Target, the UPF0102 protein NCTC11468_03235 from Tatumella (possibly one domain of it): MESVFSGTDRSGTTDRTLIGKGYEWRARHFLQQAGLQWVASNVRYPYGEIDLIMRDICGWVFVEVRFRKNDRFGGALASITRDKKRRLLRAAAAWLAARQQSFATDCCRFDIIAVTGNDVQWIQNAFDTEM

Starting binder, a nanobody: QVQLQESGGGLVQPGGSLRLSCIASGRTFSLLQMGWFRQVPGKERTFVSGIRLIIDSTYYVNSVKGRFTISRDRAKNTVYLQMNSLKPEDTAVYYCAALSFLSPDLYWGQGTQVTVSS

A model of the two together, with the target as the first chain:
Amino acid sequence: MESVFSGTDRSGTTDRTLIGKGYEWRARHFLQQAGLQWVASNVRYPYGEIDLIMRDICGWVFVEVRFRKNDRFGGALASITRDKKRRLLRAAAAWLAARQQSFATDCCRFDIIAVTGNDVQWIQNAFDTEM
Amino acid sequence: QVQLQESGGGLVQPGGSLRLSCIASGRTFSLLQMGWFRQVPGKERTFVSGIRLIIDSTYYVNSVKGRFTISRDRAKNTVYLQMNSLKPEDTAVYYCAALSFLSPDLYWGQGTQVTVSS
Repeated sequence: MESVFSGTDRSGTTDRTLIGKGYEWRARHFLQQAGLQWVASNVRYPYGEIDLIMRDICGWVFVEVRFRKNDRFGGALASITRDKKRRLLRAAAAWLAARQQSFATDCCRFDIIAVTGNDVQWIQNAFDTEM
Repeated sequence: QVQLQESGGGLVQPGGSLRLSCIASGRTFSLLQMGWFRQVPGKERTFVSGIRLIIDSTYYVNSVKGRFTISRDRAKNTVYLQMNSLKPEDTAVYYCAALSFLSPDLYWGQGTQVTVSS
């Protein structure tokens, strides 16, 4: 039973979770307006996770959503750590394998949606599958 | 559902031009993107060019940039591929493809043969 009506810690955690979901919804909406089909959100495995999976005519699109309230370090939103890449690649590989697919058999790419305030930046093919 | 019909393929000399057409029918209101793939015997279909129908955004594989142009006629539910400066390596069966919000699987046409040779 969730104690939604109780202490500040749970309210604070819920607020941060809702803020994150708001940015992910904005990223999804942006991509849908660009003509991509939404497939799945928040796909999680013990070894990694995927914020959004979209479908483009040329293949599967695995999306990392990043956000910051301002862009004082604009380049930081466009970059992704080696560890985050690894976790995303592992999750994507697992998702494809469950469909009897792989990076070798099916076209896919990795995109970043960077949200800064009201601005949305879409970085297509942000990195490849080579680690 | 959505059905796609290609036309405009044929035999052409190197340096020549062809224009492919793809007419969509059925539940065309559901279409998000249309585009072209090509397939050489014994190989997988590969992407050539696409257009995002809502925003009219076009894109191309590098090997055809500057030579091929994708366009569409919204009233006729038709997408065109203008192929200029054709090379022997452009020889393939060209397939029209469509992405719908009804399914993540693409809809495919029957294919039209393009042959570039002397």

The site spans the target's helical Gln32 to Ala34, loop residues Gly35 and Leu36, strand residues Gln37, Arg55, Asp56 and Trp60, and a loop bearing Ile57 and Cys58. The binder meets it with all three CDRs and the framework residues Phe37 and Phe47. Numbering is sequential along each chain. Every structure and binding effect here is computed rather than measured.

## Mutant 1: L32V, R52Q

Binder Leu32, in CDR1, rests against target Gly35 and Gln37. Binder Arg52, in CDR2, forms a salt bridge with target Asp56, near the like-charged target Arg109. The mutant is predicted to bind worse than the start. Val32 only grazes target Gly35, and Gln52 lies against that glycine with no salt bridge. Shorter reach, lost charge or both may be responsible.

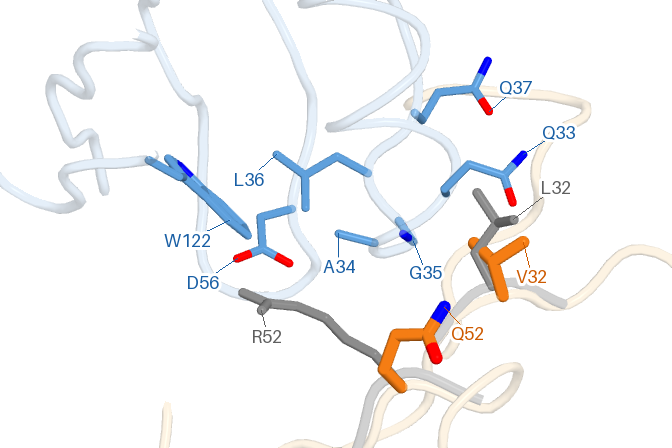
R52Q and L32V near target Gly35, Gln37 and Asp56, with old side chains gray, new ones orange and target residues blue. Only one of the repeated predictions is pictured each time, with dashes for its possible hydrogen bonds; the discussion ignores those that don't recur across predictions.

## Mutant 2: S100Q, S103P

Both CDR3 serines brush target Gln37. With these substitutions, the modelled interface deteriorates. Yet Gln100 and Pro103 each gain a backbone hydrogen bond to that glutamine, and binder Arg52 now meets target Leu36. These contacts do not explain the decline.

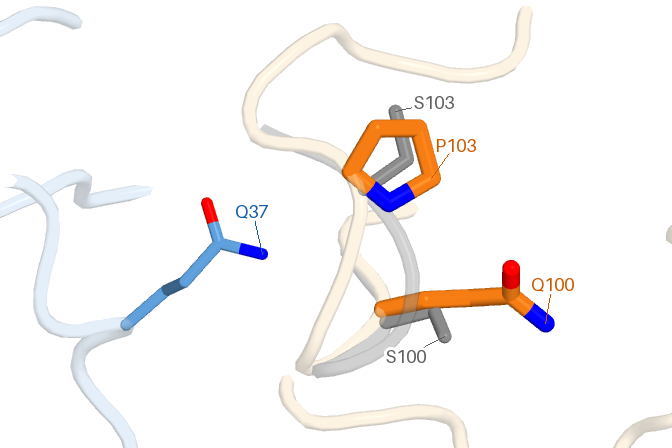
S103P and S100Q beside target Gln37.

## Mutant 3: I54V, A98V

Binder Ile54, in CDR2, skims target Gln32 and Gln33, while Ala98, in CDR3, skims target Ile57. The pair is predicted to be tolerated, without gain, so the starting design remains the current lead. Val54 still grazes target Gln33 and Val98 target Ile57; such marginal contacts probably matter little.

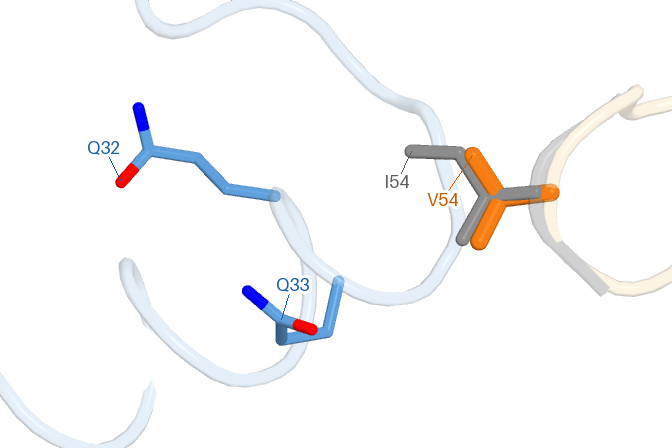
I54V beside target Gln32 and Gln33.

## Mutant 4: G35S, R52L

Binder Gly35, in CDR1, lightly touches target Ile57, and Arg52 pairs with target Asp56. This mutant is far less likely to bind, by the model. No reliable binding arrangement emerges, so its contacts are unknown. Leucine cannot form a salt bridge, and serine may crowd the space glycine leaves open.

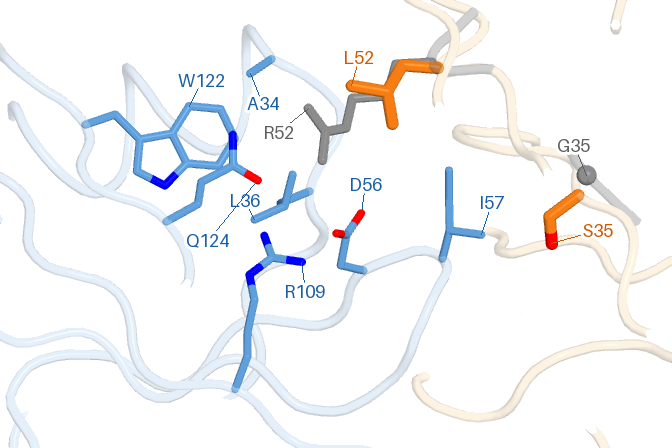
R52L and G35S with target residues including Asp56, Ile57 and Arg109.

## Mutant 5: Y59L, S100T

Binder Tyr59, in CDR2, hydrogen-bonds to target Asp56 and leans on target Ile57; Ser100 brushes target Gln37. The modelled interface improves, and this mutant becomes the current lead. Leu59 only skims the tyrosine's partners, Thr100 keeps its faint contact, and binder Arg52 gains contact with target Leu36. The tyrosine's hydrogen bond appears dispensable, though the source of the gain is unclear.

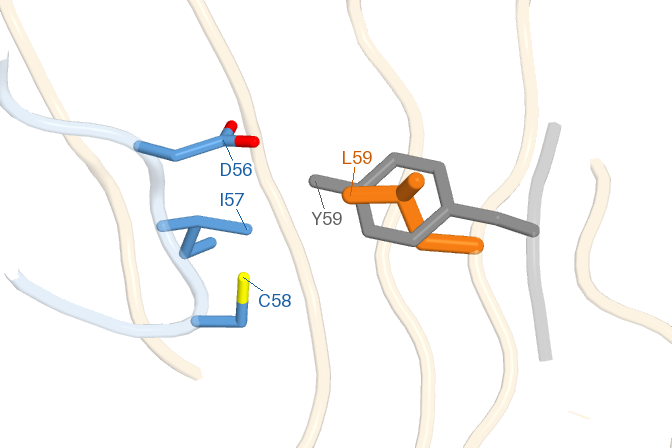
Y59L beside target Asp56, Ile57 and Cys58.

## Mutant 6: A97L, L106Y

In CDR3, Ala97 grazes target Ile57, and Leu106 sits against target Arg55 and Ile57. Weaker binding is predicted than for the current lead. Leu97 presses on target Ile57, while Tyr106 keeps the old contacts and adds hydrogen bonds to the backbone of target Asp56, Ile57 and Gly59. However, binder Phe37 loses target Ile57, suggesting that the added bulk disrupts existing packing.

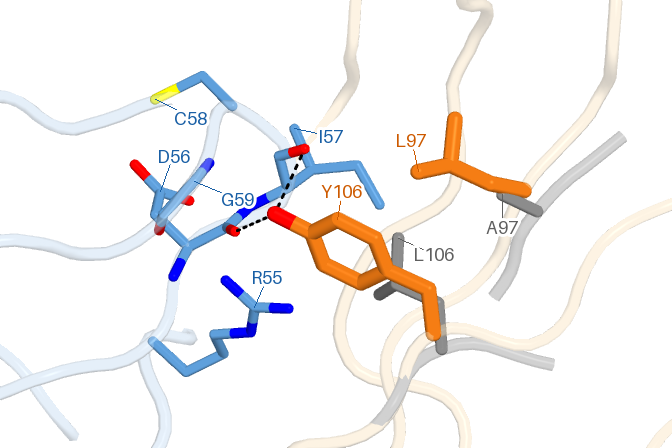
L106Y and A97L beside target Arg55 through Gly59.

## Mutant 7: G35N, L106V

Binder Gly35 and Leu106 both border target Ile57, and the leucine also contacts target Arg55. These substitutions are predicted to be severely damaging. The model cannot place the binder with confidence. Asparagine may be too large for the glycine's space, or valine too short to replace leucine.

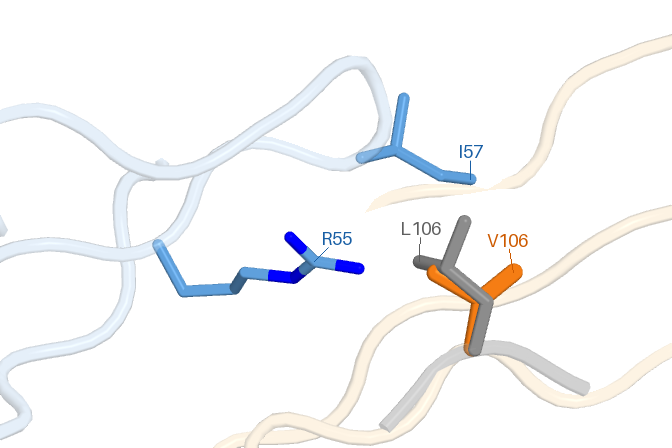
L106V with target Arg55 and Ile57.

## Mutant 8: R52A, L106P

Binder Arg52 contacts target Leu36 and pairs with Asp56, while binder Leu106 spans target Arg55 and Ile57. The mutant is predicted to bind much more weakly. Ala52 merely brushes target Ala34 and Gly35, and both Pro106 and binder Phe47 are out of contact with target Ile57. Binder Gln33 gains packing with target Gly35, and binder Ala97 with target Ile57, but this apparently cannot offset the lost salt bridge and hydrophobic cover.

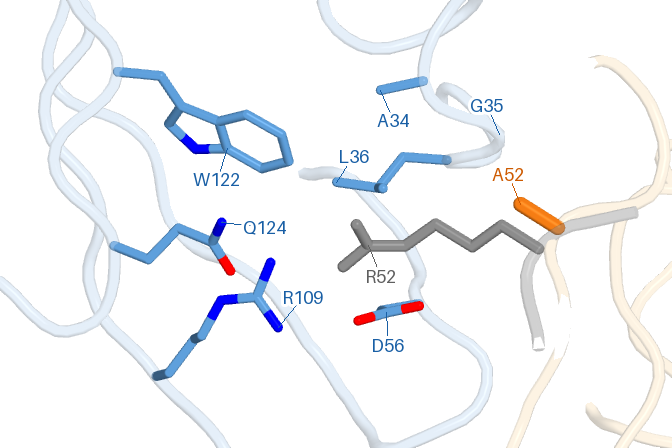
R52A with target residues including Gly35, Leu36 and Asp56.

## Mutant 9: M34L, I55L

Binder Met34, in CDR1, grazes target Ile57, and Ile55, in CDR2, rests on target Ala34. The pair is predicted to be advantageous and is carried into the current lead. Leu34 still grazes target Ile57, while Leu55 only skims target Gln33 and Ala34. The contacts offer no clear explanation; the binder's own loops may settle more favorably.

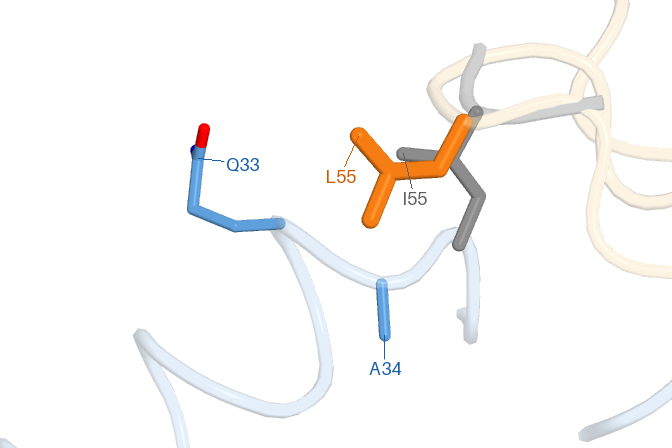
I55L beside target Gln33 and Ala34.

## Mutant 10: Q33I, R52Y, S57Y, P104W

Binder Gln33 hydrogen-bonds to target Asp56 and the backbone of target Gly35 and Ile57. Binder Arg52 also engages target Asp56, whereas Ser57 has no consistent partner. Binder Pro104 lies against target Trp60 and makes a backbone hydrogen bond to target Arg55. By the model, binding becomes far less likely, and no dependable complex forms. Stripping two polar partners from the aspartate is a plausible cause, but the four substitutions cannot be separated.

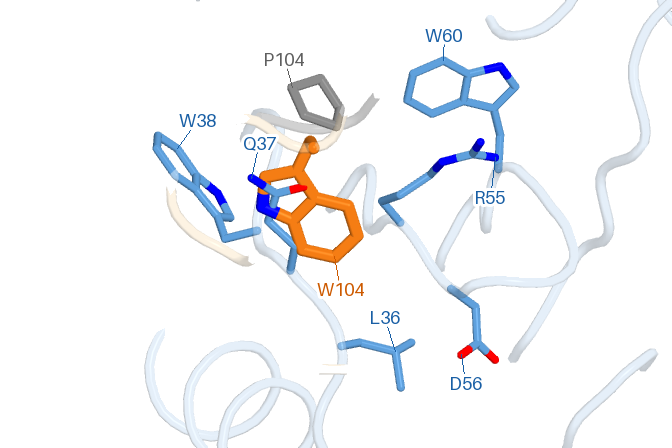
P104W, overlaid on the earlier design's pose, near target Gln37, Arg55 and Trp60.

## Mutant 11: S57Y, A97E

Binder Ser57, in CDR2, lacks a lasting target contact, and Ala97 lightly touches target Ile57. The modelled interface deteriorates sharply. Tyr57 finds no steady partner either, Glu97 grazes target Ile57, and binder Phe47 loses that isoleucine. A charged carboxylate probably suits this hydrophobic patch poorly, though the tyrosine could contribute.

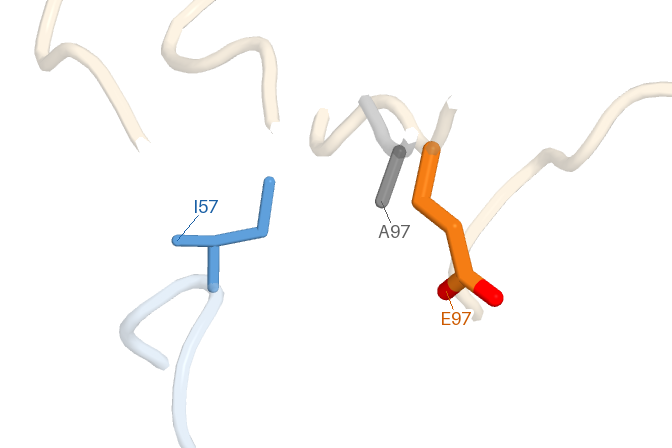
A97E beside target Ile57.

## Mutant 12: T100Y, F101D, L102E, S103T

In CDR3, Phe101 makes a backbone hydrogen bond to target Gln37, which Thr100, Leu102 and Ser103 only brush. The mutant is predicted to bind more tightly and takes over as the current lead.

Tyr100, Asp101 and Thr103 all make backbone hydrogen bonds to target Gln37, while Glu102 stays marginal. Binder Leu99 trades target Asp56 for Gln37, binder Arg52 adds contact with target Gly35, and binder Asp105 gains a salt bridge with target Arg99. The more acidic loop may sit better near the target's arginines, although no single substitution can be credited.

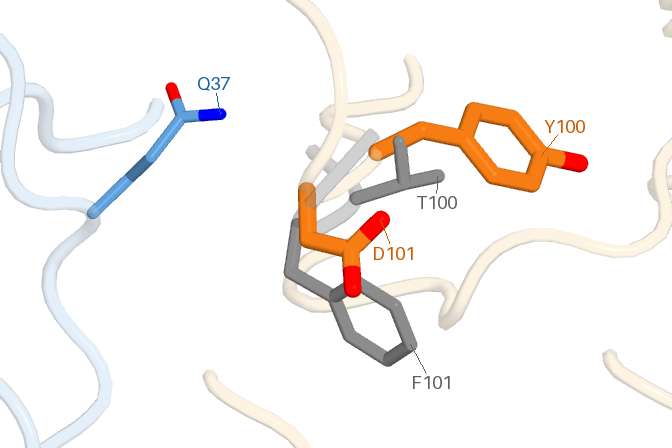
F101D and T100Y beside target Gln37.

## Mutant 13: L32V, A97V

Binder Leu32 lies against target Gln37, and Ala97 skims target Ile57. Predicted binding is worse than the current lead's. Val32 has no stable contact, while Val97 packs against target Ile57. This echoes earlier mutants that shorten position 32 or enlarge position 97, so either may be at fault.

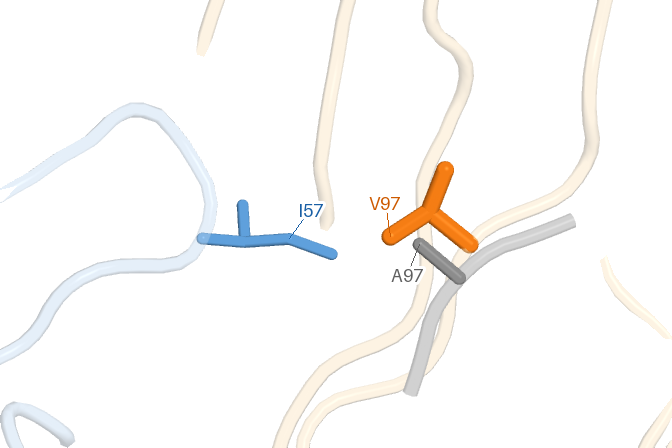
A97V beside target Ile57.

## Mutant 14: S57L, P104Q

Binder Ser57 now grazes target Ala34, while Pro104 contacts target Arg55 and Trp60. The substitutions are predicted to be damaging. Leu57 settles on target Ala34, and Gln104 keeps the backbone bond to target Arg55, hydrogen-bonds to Gln37 and meets Val39 and Trp60. Amid other shifts, binder Leu99 loses target Gln37 and the salt bridge from binder Asp105 disappears. Proline's rigidity may help hold CDR3 in place.

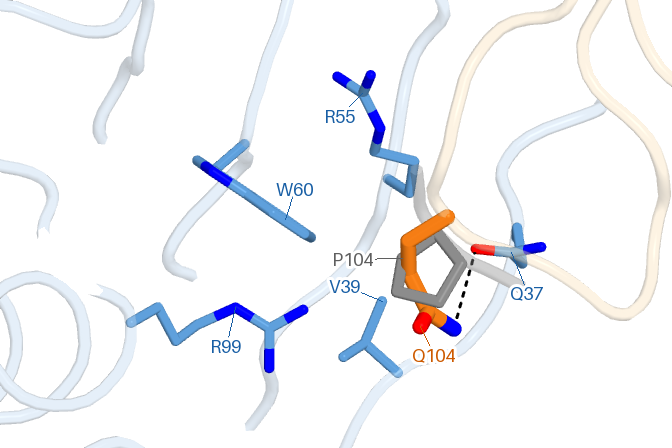
P104Q among target Gln37, Val39, Arg55, Trp60 and Arg99.

## Mutant 15: L59M, T103S

Binder Leu59 skims target Asp56 and Ile57, and Thr103 makes a backbone hydrogen bond to target Gln37. Predicted binding is essentially unchanged, and the current lead stays. Met59 adds a faint touch on target Cys58, while Ser103 preserves the backbone bond, which probably has no need of threonine's methyl group.

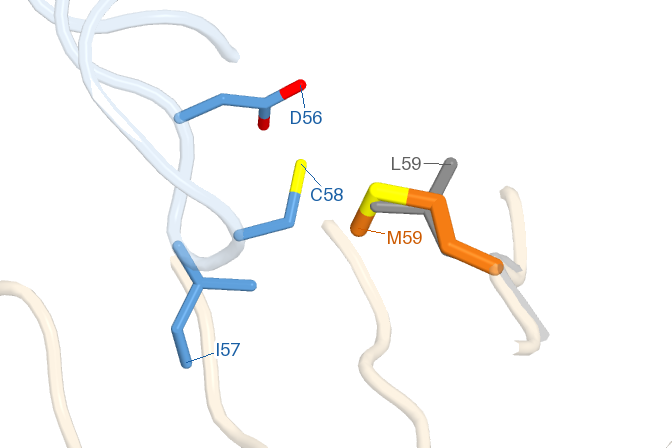
L59M beside target Asp56, Ile57 and Cys58.

## What the predictions favor

The best design is mutant 12, which has a confidently modelled interface and is predicted to bind far better than the start. It carries M34L, I55L, Y59L, S100Y, F101D, L102E and S103T.

Final sequence: QVQLQESGGGLVQPGGSLRLSCIASGRTFSLLQLGWFRQVPGKERTFVSGIRLILDSTLYVNSVKGRFTISRDRAKNTVYLQMNSLKPEDTAVYYCAALYDETPDLYWGQGTQVTVSS

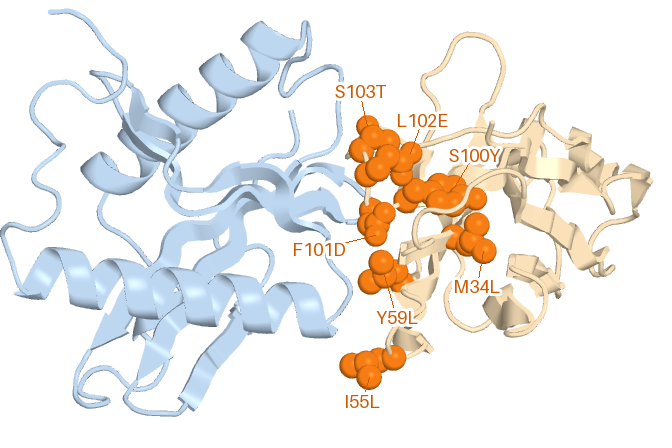
The final complex, with the target pale blue, the binder pale orange and side chains that differ from the start as orange spheres.

The predictions favor polar partners for target Asp56, supplied by binder Gln33 and Arg52, and hydrophobic cover for target Ile57 from binder Phe37, Phe47 and Leu106. Around target Gln37, they favor binder Leu32 and an acidic CDR3 offering backbone hydrogen bonds. Binder Pro104 rests against target Arg55 and Trp60, and binder Asp105 pairs with target Arg99.

Substitutions always come in groups here, so individual preferences remain inferences. The predictions argue against replacing binder Arg52 or Leu106, shortening Leu32, or giving up Pro104. They also favor keeping binder Gly35 and Ala97 small and uncharged beside target Ile57, where extra bulk or charge consistently accompanies weaker predicted binding.